User: Which surface does this nanobody cover on its target, a YCII-related domain-containing protein from Chloroflexota?

Target: MEFDRYFVVLLKKGPVWTPESSHELDTLQESHQAHIQKMADTGKMAIAGPLDAHTNPDLRGINIYYYDAFTSLEELKELVEQDPMIRIGRLTADYLTWYVPKGANFAR

Starting nanobody: QVQLVESGGGLVQAGGSLRLSCAASGYTLSIKAAGWYRQAPGKERELVAGISGSERDTYYADSVKGRFTISRDNAKNTVYLQMNSLKPEDTAVYYCAALLTGISSSTYWGQGTQVTVSS

This is the structural model for those sequences.
């Protein structure tokens, strides 16, 4: 069986996470959204979205990138970790390679 | 095996100062990012301050801005919380949370240090 590959960025709560609101955190949220949009605008991101986690409440989102859009995982990490939320530690990321059987799709 | 160890808590009069320290126990991996939380009796735990590895990206809760300063000493692999102009409302157990370089993306927590501010 042959597979397409994707990088998966699993976003989680980090050590500077809070459910509280503030002007500073709202500004940070806006910067985070702008960074995600910038990554999407490169054409290197396949899909991104927040999670509603039922068993591990630390999980916040999943962003999926085309594997061959990067020369290495390190290139992806360098770009992802420019996100202001990741820089401050409000979010943290796990990195995975996702193997998807060729011909699979999400169509219903 | 990885533990964060808080120190510097204690009893202090209102208007006084304390400095809390947070260091990783048992190895030399760097603190990548860290936060200080507090929990008072009957209240939920709240984030007080946060710092990145570069020291320039910081966060403060509105309730402590201008009074508390988070900092780090990369040579000692230690994060500090300088608490000035302490109020009785600052009484809580203070916890350090951190990401460490070279390990998983999991947050590590300390056991907490008590800060008591008397009127």
């Amino acid at each position: 069986m042959e597979f397409d590959r994707y990088f998966v960025v699993l976003l989680k709560k980090g050590p500077v996470w809070t459910p509280e609101s503030s002007h500073e955190l709202d500004t940070l949220q806006e910067s985070h959204q702008a960074h995600i949009q910038k990554m999407a605008d490169t054409g290197k991101m396949a899909i991104a979205g927040p999670l509603d986690a039922h068993t591990n409440p630390d999980l916040r989102g999943i962003n999926i990138y085309y594997y061959d859009a990067f020369t290495s995982l390190e290139e992806l990490k360098e770009l992802v970790e420019q996100d202001p939320m990741i820089r401050i530690g409000r979010l943290t990321a796990d990195y995975l390679t996702w193997y998807v059987p060729k011909g699979a799709n999400f169509a219903r | 095996q990885v533990q964060l160890v808080e120190s510097g808590g204690g009893l202090v009069q209102a208007g006084g100062s304390l400095r809390l320290s947070c260091a990783a126990s048992g190895y030399t991996l760097s603190i990548k990012a860290a936060g200080w939380y507090r929990q008072a009796p009957g209240k939920e735990r709240e984030l007080v301050a946060g710092i990145s590895g570069s020291e320039r990206d910081t966060y403060y809760a509105d309730s402590v801005k201008g009074r508390f300063t988070i900092s780090r000493d990369n040579a000692k692999n230690t994060v500090y919380l300088q608490m000035n102009s302490l109020k009785p409302e600052d009484t809580a157990v203070y916890y350090c949370a951190a990401l460490l370089t070279g390990i998983s993306s999991s947050t590590y927590w300390g056991q907490g240090t008590q800060v008591t501010v008397s009127s």

Expert: It covers the target's loop from Gly14 to Thr18, strand residues Lys12, Thr92 and Asp94, and helical residues including Glu24, Leu25, Glu81, Arg87 and Ile88. Numbering is sequential along each chain, without an antibody scheme. All structures and binding effects here come from computation, not measurement.

User: The binder's Gly35, in CDR1, grazes the target's Pro15 and Val16. What does leucine in place of Gly35 do?

Expert: It underperforms the starting design in silico, with no reliable pose. The target's loop probably leaves too little room for leucine.

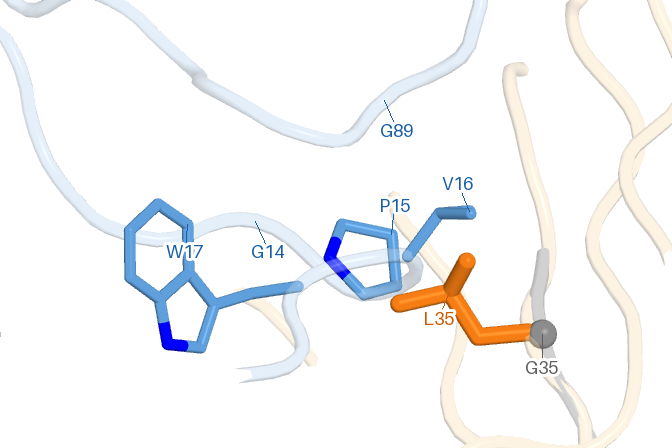
Leucine in place of Gly35, overlaid on the earlier pose near Pro15 and Val16, with the old side chain gray, the new one orange and target residues blue. In every panel, a dashed line is a polar contact in that particular model; some don't hold up in repeat predictions, and the text doesn't count them.

User: Next door, Ala34 brushes the target's Val16. How about arginine in place of Ala34?

Expert: The calculation disfavors it and cannot place the binder confidently. A long side chain may be hard to accommodate here.

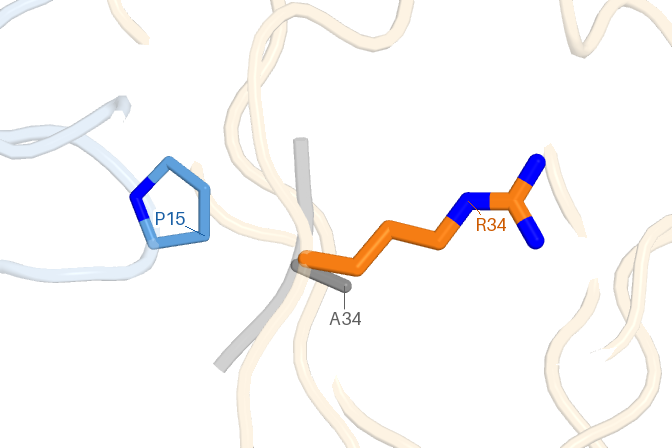
Arginine in place of Ala34, overlaid on the earlier pose near the target's Pro15.

User: And methionine in place of Ala34, at that same light contact?

Expert: This mutant also ranks lower, its pose uncertain. Methionine is uncharged, so size is the likelier problem in both swaps.

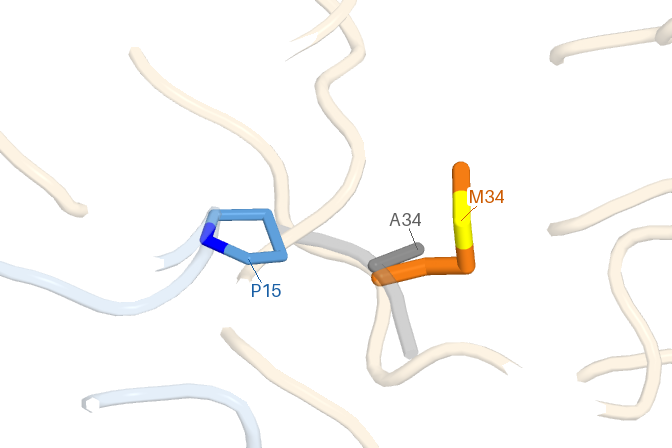
Methionine in place of Ala34, overlaid on the earlier pose near the target's Pro15.

User: Ala33 in CDR1 lightly touches the target's Pro15, Ile88 and Gly89. What about tryptophan in place of Ala33?

Expert: It underperforms in silico and yields no dependable complex. The large ring probably cannot fit where those target segments meet.

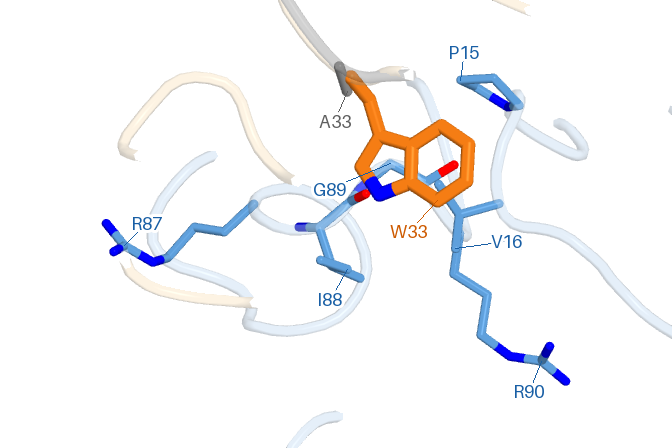
Tryptophan in place of Ala33, overlaid on the earlier pose near the target's Pro15, Ile88 and Gly89.

User: In CDR3, Ser106 skims the target's Lys12. How does aspartate in place of Ser106 fare?

Expert: It ranks about level, so the starting design stays the running best. Aspartate forms a salt bridge with Lys12, but the cost of shedding water may cancel the attraction.

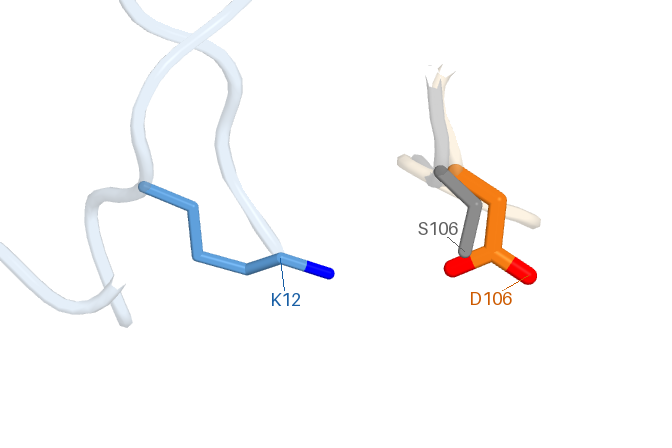
Aspartate in place of Ser106, with the target's Lys12.

User: Back beside the target's Pro15 and Val16, what about threonine in place of Gly35?

Expert: The mutant ranks lower, without a trustworthy pose. Together with leucine, this suggests that even a modest side chain crowds the loop.

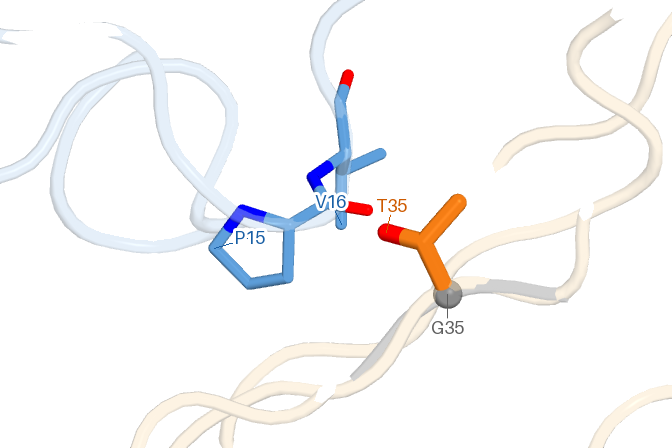
Threonine in place of Gly35, overlaid on the earlier pose near the target's Pro15 and Val16.

User: Gly50 in CDR2 just reaches the target's Val16 and Ile88. What happens with aspartate in place of Gly50?

Expert: It is disfavored by the calculation, and no clear pose emerges. Added bulk and charge plausibly sit badly between two hydrophobic residues.

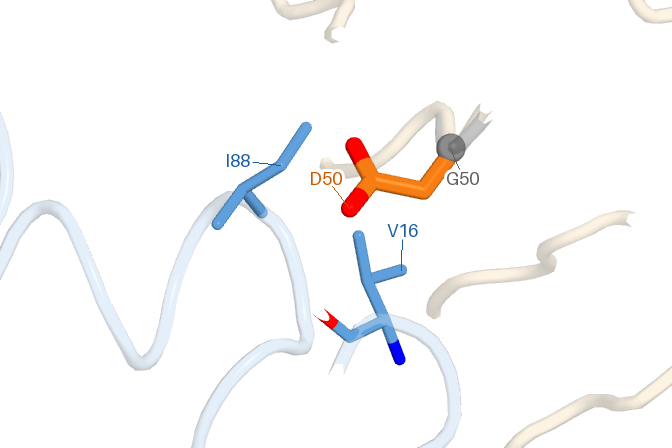
Aspartate in place of Gly50, overlaid on the earlier pose near the target's Val16 and Ile88.

User: Ser52, also in CDR2, rests against the target's Ile88. What about proline in place of Ser52?

Expert: Proline ranks lower, leaving the binder's placement in doubt. Its ring restricts the backbone and may distort CDR2.

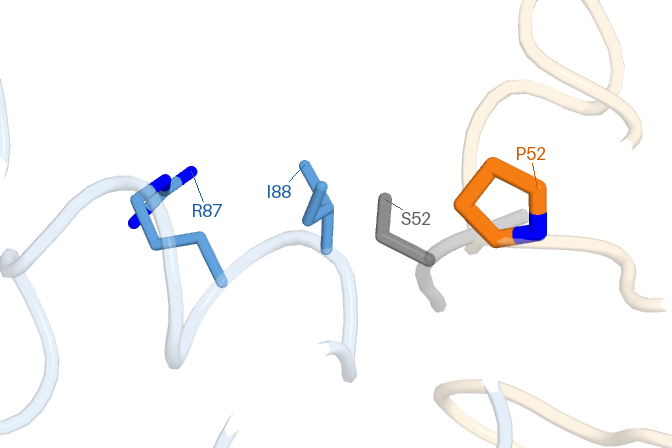
Proline in place of Ser52, with the target's Arg87 and Ile88.

User: How does valine in place of Gly50 do, next to the target's Val16 and Ile88?

Expert: It underperforms in silico, again with no convincing pose. Valine matches its hydrophobic neighbours, so lack of space better explains both swaps here.

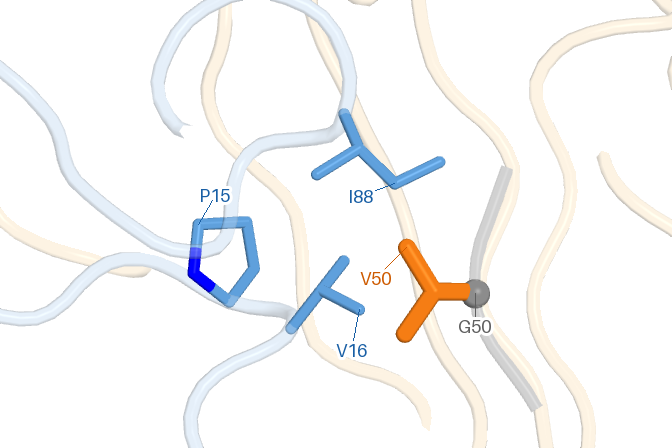
Valine in place of Gly50, overlaid on the earlier pose near the target's Val16 and Ile88.

User: Ser105 in CDR3 hydrogen-bonds to the target's Lys12 and Asp94 and lies against Thr92. What about lysine in place of Ser105?

Expert: The calculation disfavors it and settles on no firm pose. Lysine probably disrupts the hydroxyl's short hydrogen bonds while bringing positive charge near Lys12.

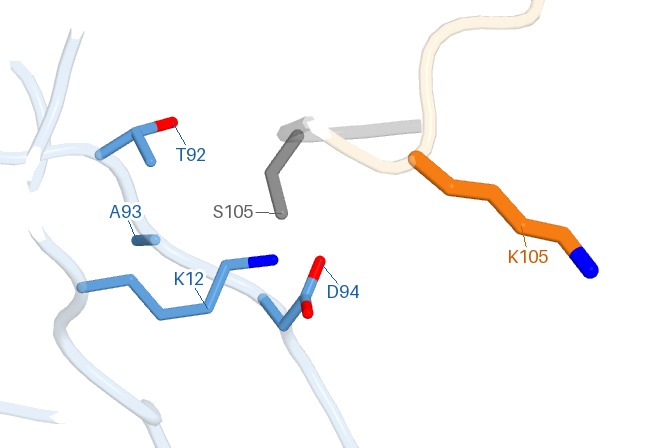
Lysine in place of Ser105, overlaid on the earlier pose near the target's Lys12, Thr92 and Asp94.

User: Ala97 in CDR3 sits against the target's Pro15. And methionine in place of Ala97?

Expert: That ranks lower, with an unreliable pose. A methyl group may be all that fits beside Pro15.

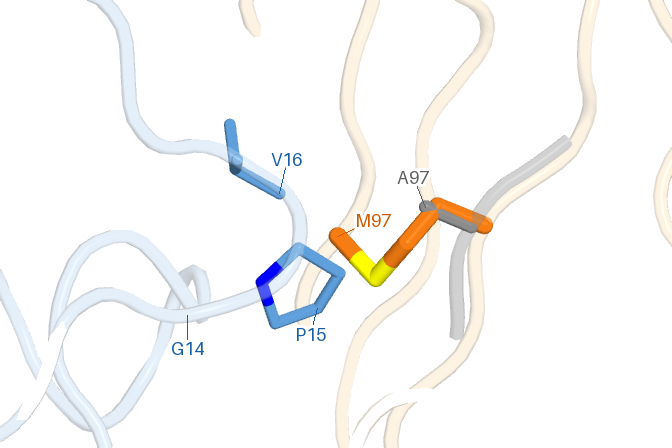
Methionine in place of Ala97, overlaid on the earlier pose near the target's Pro15.

User: Ile51 in CDR2 has faint contact with the target's Val16 and Ile88. What does phenylalanine in place of Ile51 do?

Expert: It underperforms in silico and lacks a credible pose. This position usually faces into the nanobody, so a ring might disturb the support for CDR2.

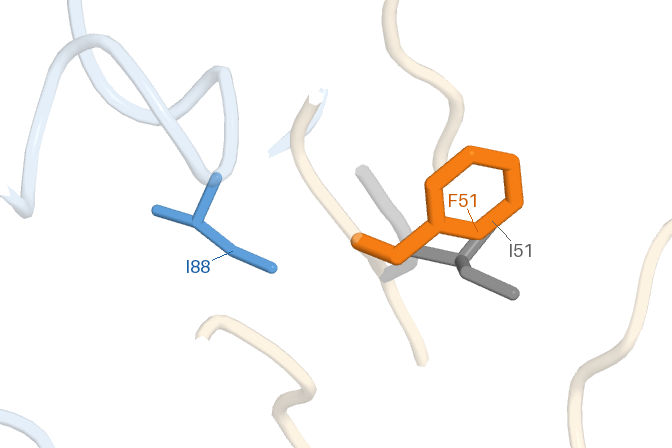
Phenylalanine in place of Ile51, overlaid on the earlier pose near the target's Ile88.

User: Gly53 in CDR2 has no lasting contact with the target. What about valine in place of Gly53?

Expert: It ranks far higher and becomes the running best. Valine makes no consistent contact either, and the binder's Lys32 loses its salt bridge with the target's Glu81, so contacts do not explain the gain. Valine may steady the loop's shape.

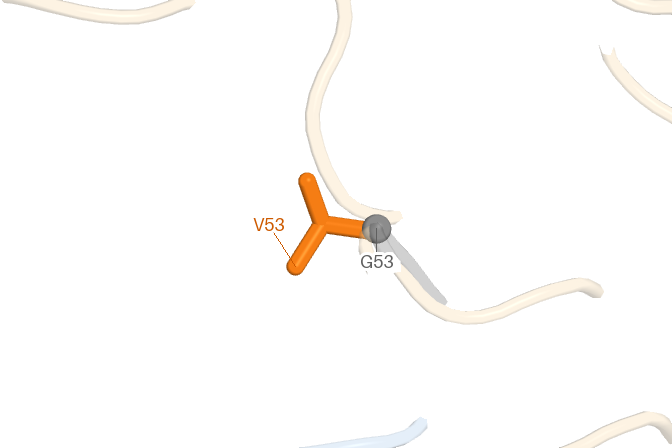
Valine in place of Gly53, with no target residue close enough to draw.

User: With Val53 kept, Ser52 still leans on the target's Ile88. How about glycine in place of Ser52?

Expert: The calculation favors it, making this double mutant the running best. Gly52 only grazes the target's Arg87 and Ile88, and the binder's Ala97 stops packing against Pro15, but Val53 gains a backbone-to-backbone hydrogen bond with Arg87. Glycine's flexibility, which proline lacks, may let CDR2 reach that bond.

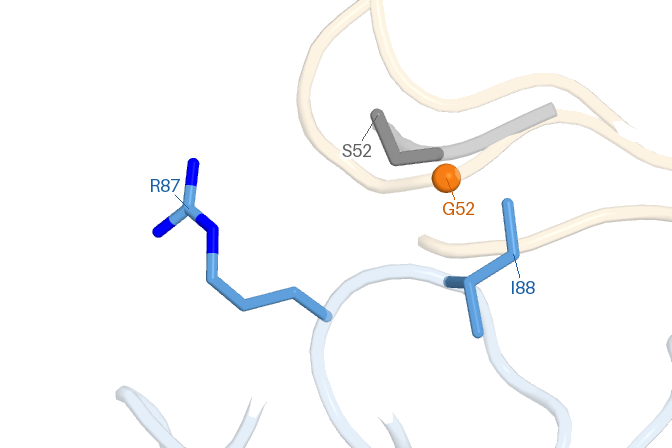
Glycine in place of Ser52, with the target's Arg87 and Ile88.

User: Asp57 in CDR2 forms a salt bridge with the target's Arg87. What about leucine in place of Asp57?

Expert: It ranks far lower than the running best. Leucine lies against Arg87 but cannot pair with its charge, probably the main cost. The binder's Tyr59 also loses contact with the target's Thr18, and easing a like-charge approach between the binder's Glu46 and the target's Glu20 does not compensate.

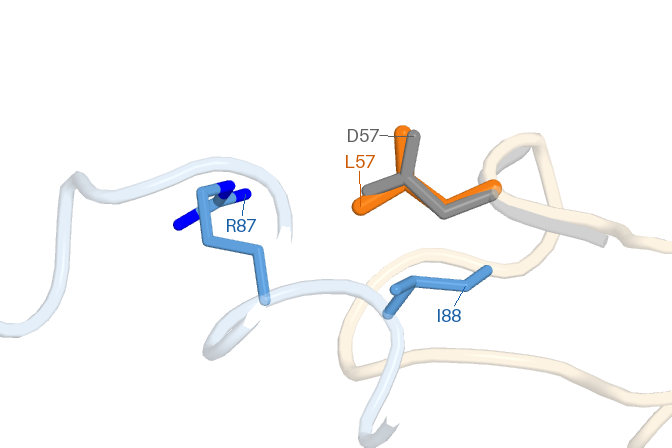
Leucine in place of Asp57, with the target's Arg87 and Ile88.

User: Ser54 in CDR2 brushes the target's Arg87. And threonine in place of Ser54?

Expert: The calculation is essentially indifferent, so serine stays. Threonine touches Arg87 just as lightly, suggesting that its extra methyl finds little to do.

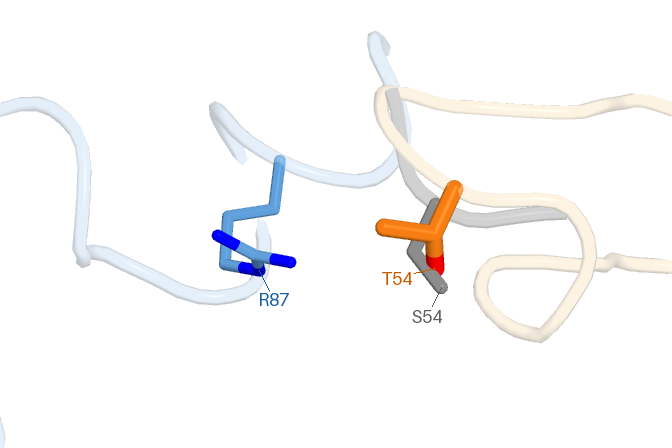
Threonine in place of Ser54, with the target's Arg87.

User: Thr107 in CDR3 rests on the target's Pro15. How does valine in place of Thr107 fare?

Expert: It performs about the same in silico and is not kept. Valine contacts the target's Gly14 as well as Pro15, and the binder's Ala97 regains Pro15. The similar shapes of valine and threonine probably matter more than the hydroxyl.

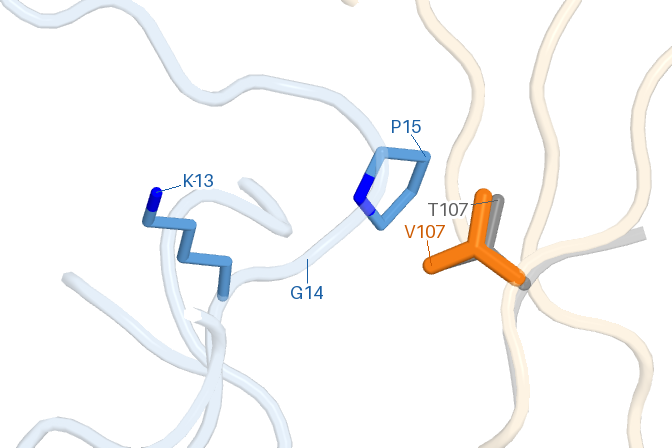
Valine in place of Thr107, with the target's Gly14 and Pro15.

User: Val53 bonds through its backbone to the target's Arg87. What about leucine in place of Val53?

Expert: The ranking hardly moves, so valine remains. Leucine keeps the bond and packs against the target's Glu81 and Arg87, while the binder's Tyr59 gains contact with Glu24. Either hydrophobic side chain may support the loop similarly.

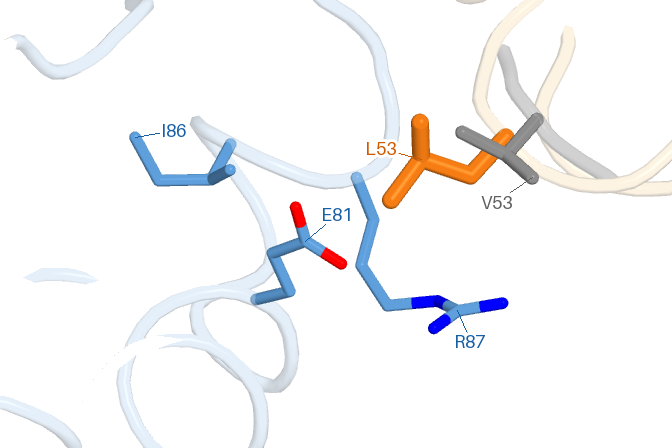
Leucine in place of Val53, with the target's Glu81 and Arg87.

User: Which design is best overall?

Expert: The one with glycine in place of Ser52 and valine in place of Gly53. It ranks far higher than the start, and its predicted interface is moderately confident.

Final nanobody: QVQLVESGGGLVQAGGSLRLSCAASGYTLSIKAAGWYRQAPGKERELVAGIGVSERDTYYADSVKGRFTISRDNAKNTVYLQMNSLKPEDTAVYYCAALLTGISSSTYWGQGTQVTVSS

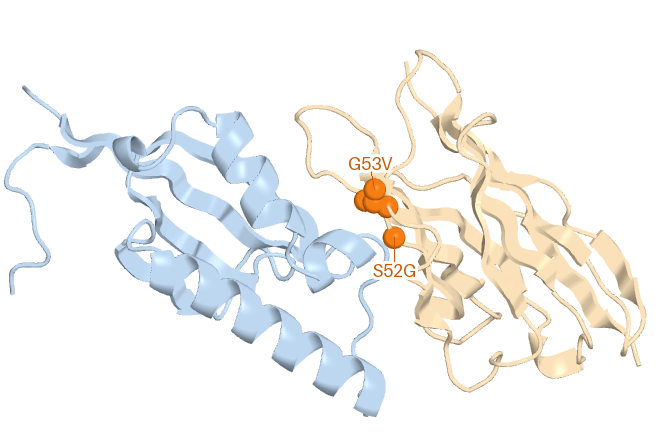
The whole final complex, with the target pale blue, the binder pale orange and the side chains that differ from the start as orange spheres.

User: What does this target want from a binder?

Expert: The predictions favor an acidic side chain at binder position 57 for the target's Arg87, with flexible Gly52 and valine or leucine at 53, whose backbone also bonds to Arg87. They favor the small hydroxyl of the binder's Ser105 for the target's Lys12 and Asp94, and threonine or valine at 107 against Pro15.

Other modelled contacts go untested. The binder's Tyr37 hydrogen-bonds to the backbone of the target's Pro15 and Trp17, while hydrophobic Leu47 covers Val16 and Thr18. The binder's Leu99 meets the target's Pro15 and Thr92, Tyr59 meets Thr18 and Leu25, and Lys65 pairs with Glu24.

Around the target's Pro15, Val16 and Ile88, the predictions favor keeping the binder's Ala33, Ala34, Gly35, Gly50 and Ala97 small. They argue against proline at 52, phenylalanine at 51, lysine at 105 and trading the charge at 57 for hydrophobic packing.